# Designing a minibinder against a bacterial 3-keto-disaccharide hydrolase domain-containing protein

Target sequence: MAGYQSRIEAGSPAGGPAAQATPPAAPVTLFDGKSLDGWRKLGTANWHIVEDYVEASSGTGFLVTPNAYGNFHLTAEFWTDADANSGIFIRCSNPNEVTAASAYEVNIFDKRPDPQYRTGAIVNVASPKARLDAAGKWNTFEITAEGSRLVVRMNGTLMVDVMDTKFASGPIALQYGAGIVRFRNVKITPR

Starting binder: MSKKVDEKTKNIILDALEEILKSNGILNYDFKFELKELRAFKEEKAFIEYGKIFVKHIKSALGL

Here is the predicted structure of the unmutated complex.
């Protein structure tokens, strides 16, 4: 096969009808504020639903989706106190033991001692491009994974845009590590 | 100018905390990482400040 698209395109007649792209998948609500049905709990965190969000304030652990995802656009709203440790893990290659060594961890930890790991980082992959604290207000992460490209936005601000090939697919996991942590409006659009 | 931490004292304290976390079954990837970061601090004020955060995290994990 001669080269990628340009050689194939050169062998094909110019002006053939453009293939209509398959419409993008509709967004899927992973957590709507009413139920944790379908989520798998790992660890001891005291997850409980309050109004339209899930909260944890003690223990440690994760809420893990039943399905795996490879390429996607994920949005999640989160709230933390000042001392929290939390994160959104994507492409968890070991869904029974979620760590930054086996998944991409989009970190939530404003007071992390090393600034390269603070809120908005992908731990061990990319430092956040800006210092944005999450504490005391609702925030939105937008996380895009397309092939090896990983993009994180927090409240519209670009935090990470990198290429990494370590993990290709796996569930989403919401972490409770410490403090007070809340999630709401978790949605995914598979791509 | 901030006071330097005594490295021997710091590591004795952190070694004890690590053993307590292990014995309680809560020494996870994140706590190992936080311990590594705490061992790297040379300034006493910074060590104390982040040590207090670490203690809060231990209490949270234990339900205290």
């Amino acid at each position: 096969m001669a080269g990628y698209q340009s050689r194939i395109e050169a062998g094909s007649p110019a002006g053939g009808p453009a293939a209509q792209a398959t419409p993008p998948a509709a967004p899927v609500t992973l957590f709507d504020g009413k139920s944790l049905d379908g989520w798998r709990k790992l660890g001891t965190a005291n997850w409980h639903i309050v109004e339209d969000y899930v909260e944890a304030s003690s223990g440690t652990g994760f809420l893990v989706t039943p399905n795996a995802y490879g390429n996607f656009h994920l949005t999640a709203e989160f709230w933390t106190d000042a001392d929290a440790n939390s994160g959104i893990f994507i492409r968890c290659s070991n869904p029974n033991e979620v760590t930054a060594a086996s998944a991409y961890e989009v970190n939530i930890f404003d007071k992390r001692p090393d600034p390269q790991y603070r809120t908005g980082a992908i731990v061990n992959v990319a430092s956040p491009k800006a210092r944005l604290d999450a504490a005391g207000k609702w925030n939105t992460f937008e996380i895009t994974a397309e092939g090896s490209r990983l993009v994180v936005r927090m409240n519209g601000t670009l935090m990470v845009d990198v290429m990494d090939t370590k993990f290709a697919s796996g569930p989403i996991a919401l972490q409770y590590g410490a403090g007070i942590v809340r999630f709401r409006n978790v949605k995914i659009t598979p791509r | 100018m901030s006071k330097k931490v005594d490295e021997k004292t710091k590591n004795i304290i952190l070694d004890a905390l690590e053993e307590i976390l292990k014995s309680n079954g809560i020494l996870n990837y994140d706590f190992k990482f936080e311990l590594k970061e705490l061992r790297a601090f040379k300034e006493e004020k910074a060590f104390i400040e982040y040590g207090k955060i670490f203690v809060k995290h231990i209490k949270s994990a234990l339900g205290l």

Every structure and outcome here is computed, and none has been measured in an experiment.

## 1. Binder position 56

What happens to binding if we go with K to N at position 56?

It is predicted to weaken, so the starting design stays. K56, on helix 3, lies against target D83 and forms a salt bridge with it. The shorter, neutral asparagine hardly reaches D83, and the lost charge pair probably explains the drop.

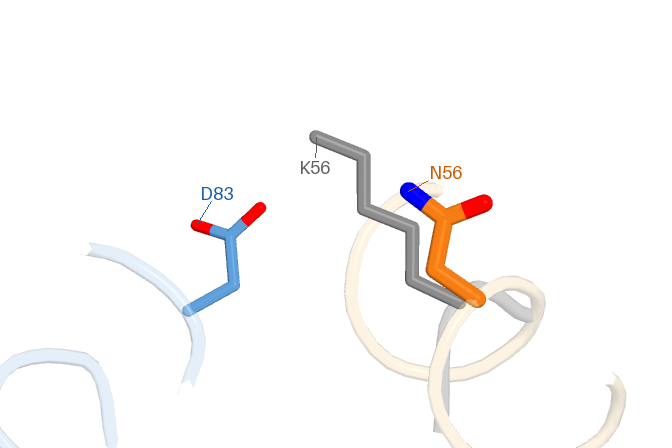
K to N at position 56 beside target D83, with the old side chain gray, the new one orange and the target blue. Dashes in these pictures mark polar contacts in a single prediction; some don't hold up in repeat predictions, and the text doesn't count them.

## 2. Binder positions 33 and 37

With F to L at position 33 and E to D at position 37, does the binder hold on any differently?

Yes, its predicted hold loosens, and neither swap is kept. F33 rests on target Y117, whereas L33 only grazes target R112. D37 keeps the salt bridge to R112 and the contact with target P113, but no longer packs against R112. Binder K56 also stops packing on target D83. Thinner packing may be the cost, though neither swap is tested alone.

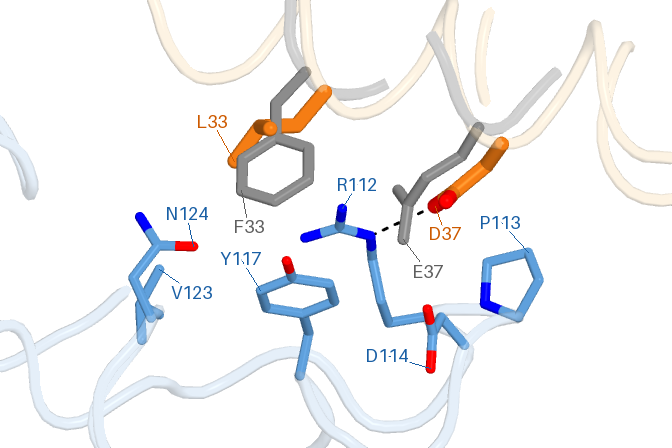
F to L at position 33 and E to D at position 37, near target R112, P113 and Y117.

## 3. Binder positions 50 and 60

Where does a variant with Y to Q at position 50 and S to N at position 60 land relative to the best design so far?

Far below it in predicted binding. Y50 lies on target P113, while S60 hydrogen-bonds to the target's G59 backbone and Y176 and sits against its A178. The variant cannot be placed reliably on the target, so which contacts fail is unknown.

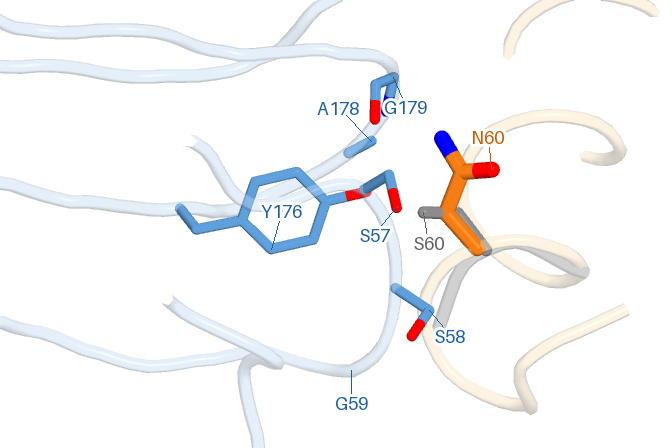
S to N at position 60, laid onto the earlier design's pose, near target G59, Y176 and A178.

## 4. Binder positions 29 and 61

Would Y to L at position 29 with A to H at position 61 count as affinity maturation?

No, predicted affinity erodes sharply. Y29 spreads over target T99, A100 and A101, while leucine retains only T99. H61 gains a backbone hydrogen bond to target G59 and packs against target T60, both of which alanine merely brushed. Either the lost ring or the added bulk could be responsible.

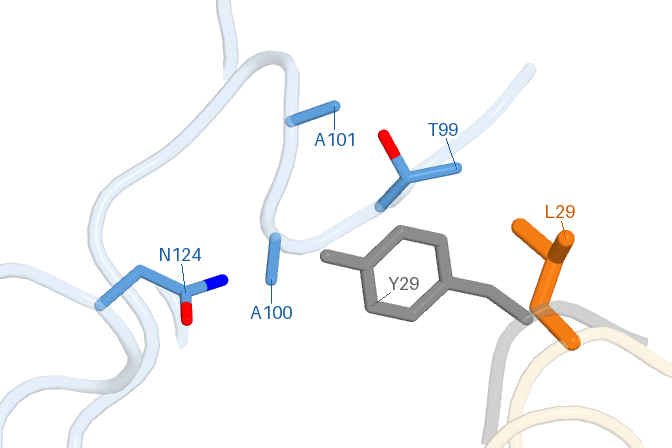
Y to L at position 29, near target T99, A100 and A101.

## 5. Binder positions 41 and 57

In deciding what to keep, should we expect F to M at position 41 with H to M at position 57 to bind worse than the best design so far?

Yes, it should bind worse, and it is set aside. M41 still touches target P113. H57 hydrogen-bonds to the target's D83 backbone and lies against its F109 and A178, but methionine cannot donate that bond and makes only glancing contacts. Binder D30 also loses its bond to target N85. New contacts with target R112 and Y117 apparently do not compensate.

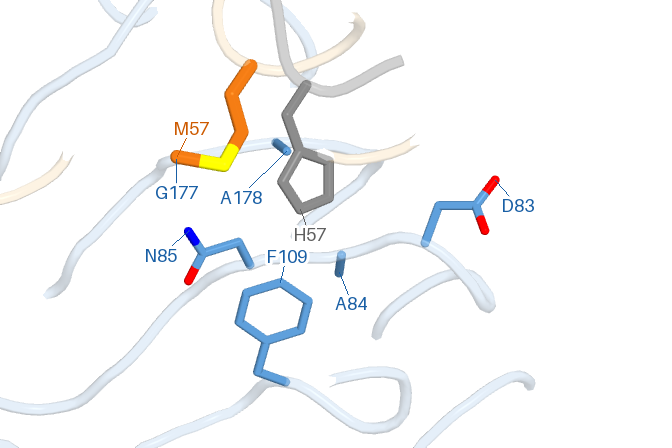
H to M at position 57, near target D83, F109 and A178.

## 6. Binder positions 34 and 60

True or false: a variant with E to D at position 34 and S to P at position 60 binds about as well as the best design so far?

False; it is predicted to bind far worse, and no dependable complex emerges. The shorter aspartate may miss target F109, where E34 rests. Proline lacks serine's hydroxyl and tends to distort helices, which could undo the bonds to target G59 and Y176.

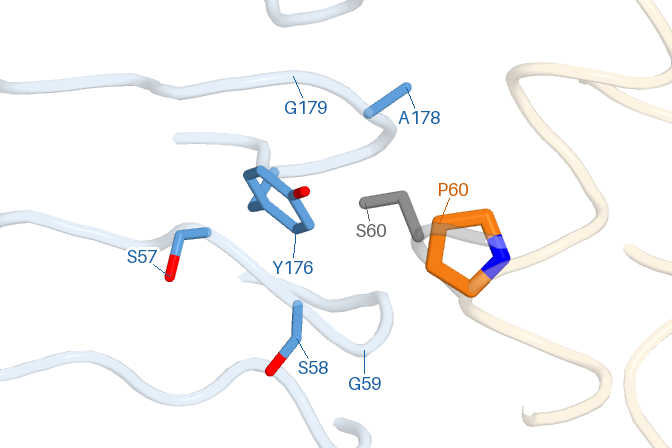
S to P at position 60, near target G59, Y176 and A178.

## 7. Binder positions 21 and 46

What happens to binding with L to A at position 21 and A to E at position 46?

It is predicted to improve, and both swaps are carried forward. These positions, on helices 1 and 3, make no lasting contact with the target before or after, so contacts do not explain the gain.

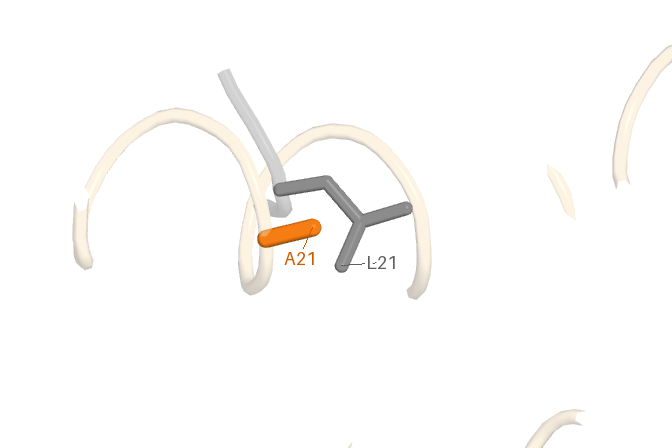
L to A at position 21, with no target residue close enough to draw.

## 8. Binder positions 29 and 30

If we swap Y to I at position 29 and D to R at position 30, does the binder's hold change?

Yes, its modelled hold is much weaker, and its placement becomes uncertain. Y29 had covered target T99 to A101, and D30 had hydrogen-bonded to target N85 and Q175. Arginine might seem a better neighbor for the acidic target E105, but it is long and cannot accept hydrogen bonds as aspartate does. That may matter, though isoleucine could share the blame.

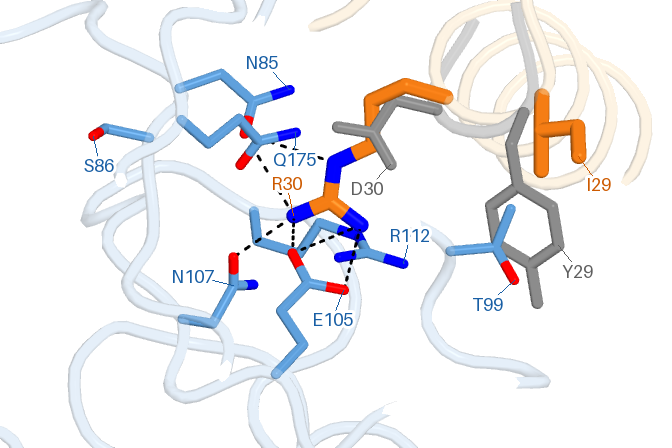
Y to I at position 29 and D to R at position 30, near target N85, T99, E105 and Q175.

## 9. Binder positions 34 and 37

Where does E to Q at position 34 with E to S at position 37 land against the best design so far?

Above it in predicted binding, so both swaps stay. Q34 keeps target F109 and adds target P113. S37 also touches P113 but gives up the salt bridge to target R112. Elsewhere, binder Y29 gains a hydrogen bond to target N124, while packing on target Y117 and D83 is reduced. The R112 bridge thus appears dispensable here, although the credit belongs to the pair.

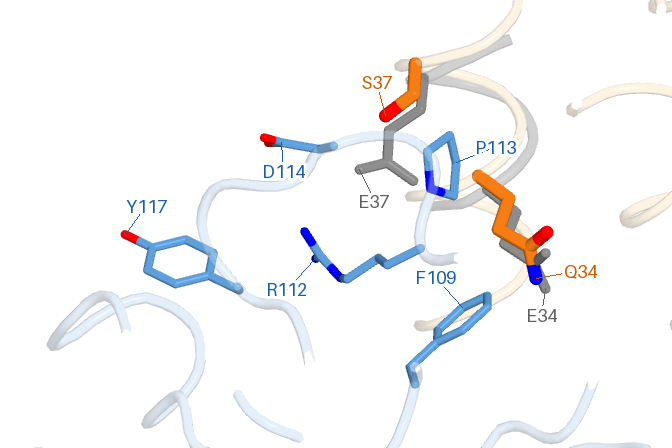
E to Q at position 34 and E to S at position 37, near target F109, R112 and P113.

## 10. Binder positions 34 and 60

Is Q to N at position 34 with S to T at position 60 an affinity-maturing change?

No, computed affinity falls, and the variant is dropped. N34 retains target P113 but loses target F109. T60 keeps the backbone bond to target G59 but loses the target's Y176 and A178. A shorter amide and a branched hydroxyl side chain preserve the chemistry, so shape is the likely problem.

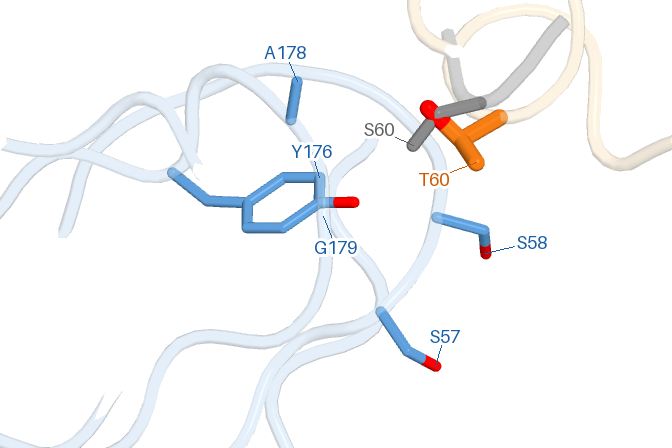
S to T at position 60, near target Y176 and A178.

## 11. Binder position 2

Should a variant with S to K at position 2 bind worse than the best design so far?

No, it is expected to bind about the same, and it is not adopted. Neither residue at this loop position steadily touches the target.

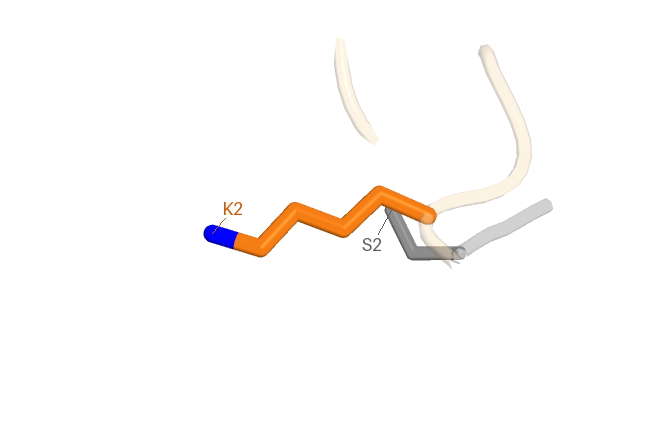
S to K at position 2, with no target residue close enough to draw.

## 12. Binder positions 40 and 53

A to K at position 40 with I to F at position 53 leaves binding about equal: true or false?

False; predicted binding is far worse. Position 40 stays clear of the target. I53 lies on target K111, and phenylalanine reaches target D83 too, but binder D30 loses its bond to target Q175 and binder Q34 leaves target P113. The larger ring may nudge the binder out of position.

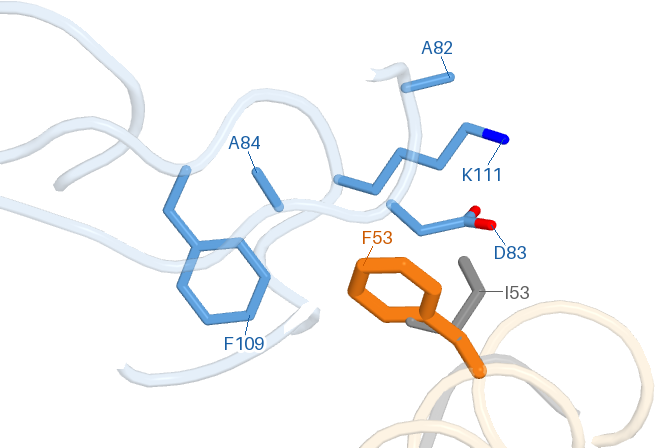
I to F at position 53, near target D83 and K111.

## 13. Binder positions 29 and 33

What happens if we go with Y to H at position 29 and F to D at position 33?

Predicted binding is roughly unchanged, and the best design so far stands. H29 only skims target T99, giving up tyrosine's packing and its bond to target N124. D33 grazes target R112, where phenylalanine had packed. The contacts do not explain why these losses cost so little.

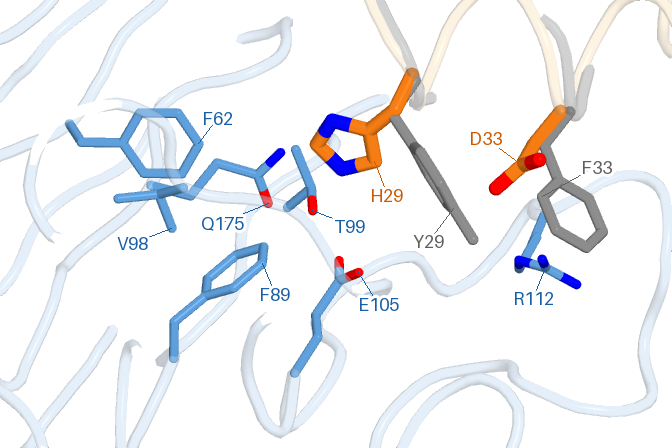
Y to H at position 29 and F to D at position 33, near target T99 and R112.

## 14. Binder position 33

If we swap F to M at position 33, does the binder hold on differently?

Yes, it is predicted to hold on better, and M33 is carried forward. Methionine touches target R112 more lightly than phenylalanine does, while binder Y50 gains packing on target K111. The benefit may therefore be indirect, with the flexible side chain letting helix 3 settle better.

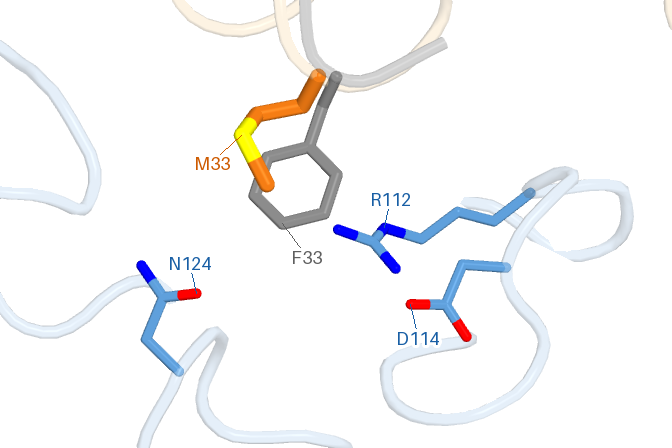
F to M at position 33, near target R112, D114 and N124.

## 15. Binder positions 28 and 33

Where does N to S at position 28 with M to Q at position 33 land?

On par with the best design so far in predicted binding, so nothing changes. S28 loses a faint contact with target T60, and Q33 brushes target V123 and N124 as well as R112. Such light contacts probably matter little.

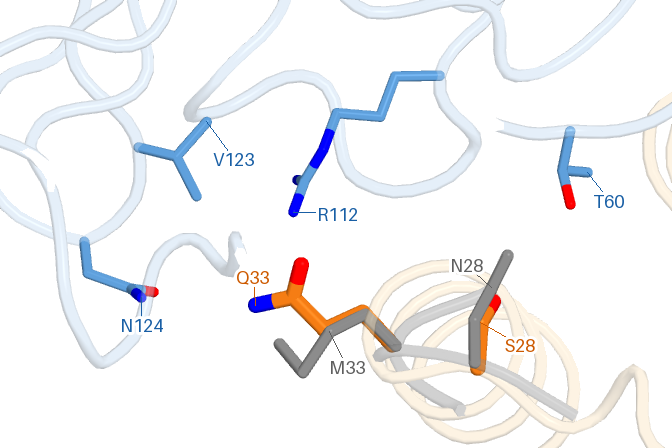
N to S at position 28 and M to Q at position 33, near target T60, R112, V123 and N124.

## 16. Binder position 61

Would A to K at position 61 mature affinity?

No, predicted affinity drops steeply. Alanine scarcely meets target G59 and T60, whereas lysine hydrogen-bonds to the target's T60 and G177 backbone. However, binder S60 loses its bonds to target G59 and Y176, and new packing on target P113 and D114 does not rescue the variant. With the earlier histidine variant, this suggests that position 61 has little room.

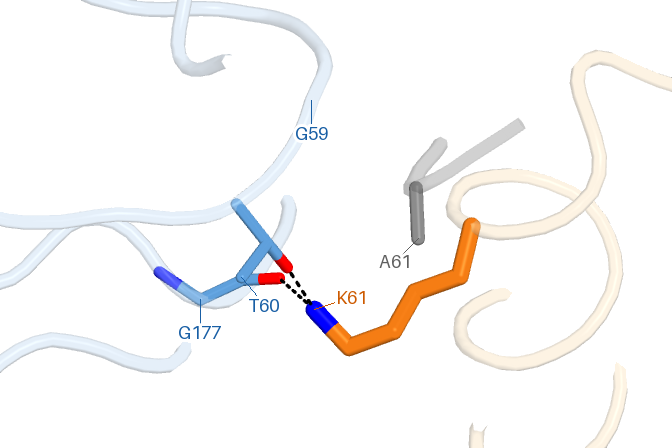
A to K at position 61, near target G59, T60 and G177.

## 17. Binder positions 41 and 53

Should F to M at position 41 with I to Y at position 53 bind worse than the best design so far?

Yes, it is expected to, and it is discarded. M41 keeps target P113, and Y53 adds packing on target D83 and a hydrogen bond to target K111. Yet binder D30 again loses target Q175, as with F53, hinting that a ring here disturbs the fit. Each swap has appeared in another losing pair, so neither is cleared.

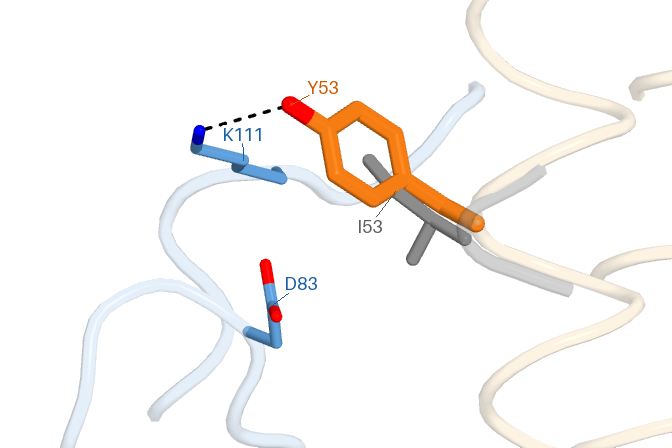
I to Y at position 53, near target D83 and K111.

## 18. Binder positions 37 and 60

True or false: S to E at position 37 with S to D at position 60 binds about as well as the best design so far?

True, the predictions are about equal, and neither swap is adopted. E37 restores the salt bridge to target R112 and adds target D114 and Y117. D60 keeps the bond to target G59 and trades the target's Y176 for its A178 and G179 backbone. Binder Q34 and Y50 each lose some packing, so gains and losses may cancel.

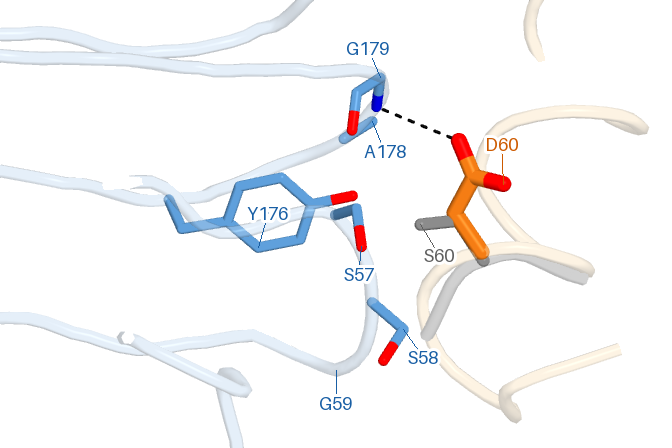
S to D at position 60, near target G59, Y176, A178 and G179.

## What the predictions favor

The best design overall is variant 14, predicted to bind far better than the start. It carries A21, M33, Q34, S37 and E46.

Final sequence: MSKKVDEKTKNIILDALEEIAKSNGILNYDFKMQLKSLRAFKEEKEFIEYGKIFVKHIKSALGL

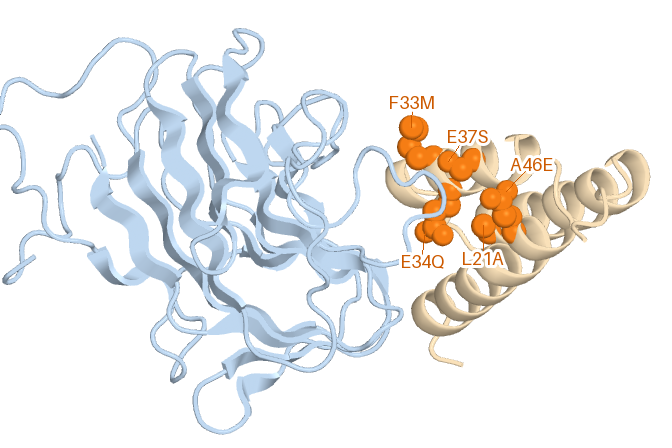
The final complex, with the target pale blue, the binder pale orange and the changed side chains as orange spheres.

On binder helix 2, the predictions favor a short hydrogen-bond acceptor, D30, facing target N85 and Q175, and a side chain at 34 long enough to reach target F109. Q34 works well with S37, and a salt bridge to target R112 is optional. Methionine beats phenylalanine at 33. Y29 covers target T99 to A101, although a variant with histidine there holds level.

Further along the binder, F41 and Y50 lay aromatic rings on target P113, I53 meets target K111, a positive K56 pairs with target D83, and H57 bonds to that residue's backbone. A small polar S60, followed by a small A61, suits the target around G59 and Y176.

The clearest things to avoid are asparagine at 56 and lysine at 61. Paired swaps also cast doubt on aliphatic residues at 29, arginine at 30, methionine at 41 or 57, rings at 53, and asparagine, proline or threonine at 60. Added contacts do not ensure better predicted binding when existing hydrogen bonds are lost.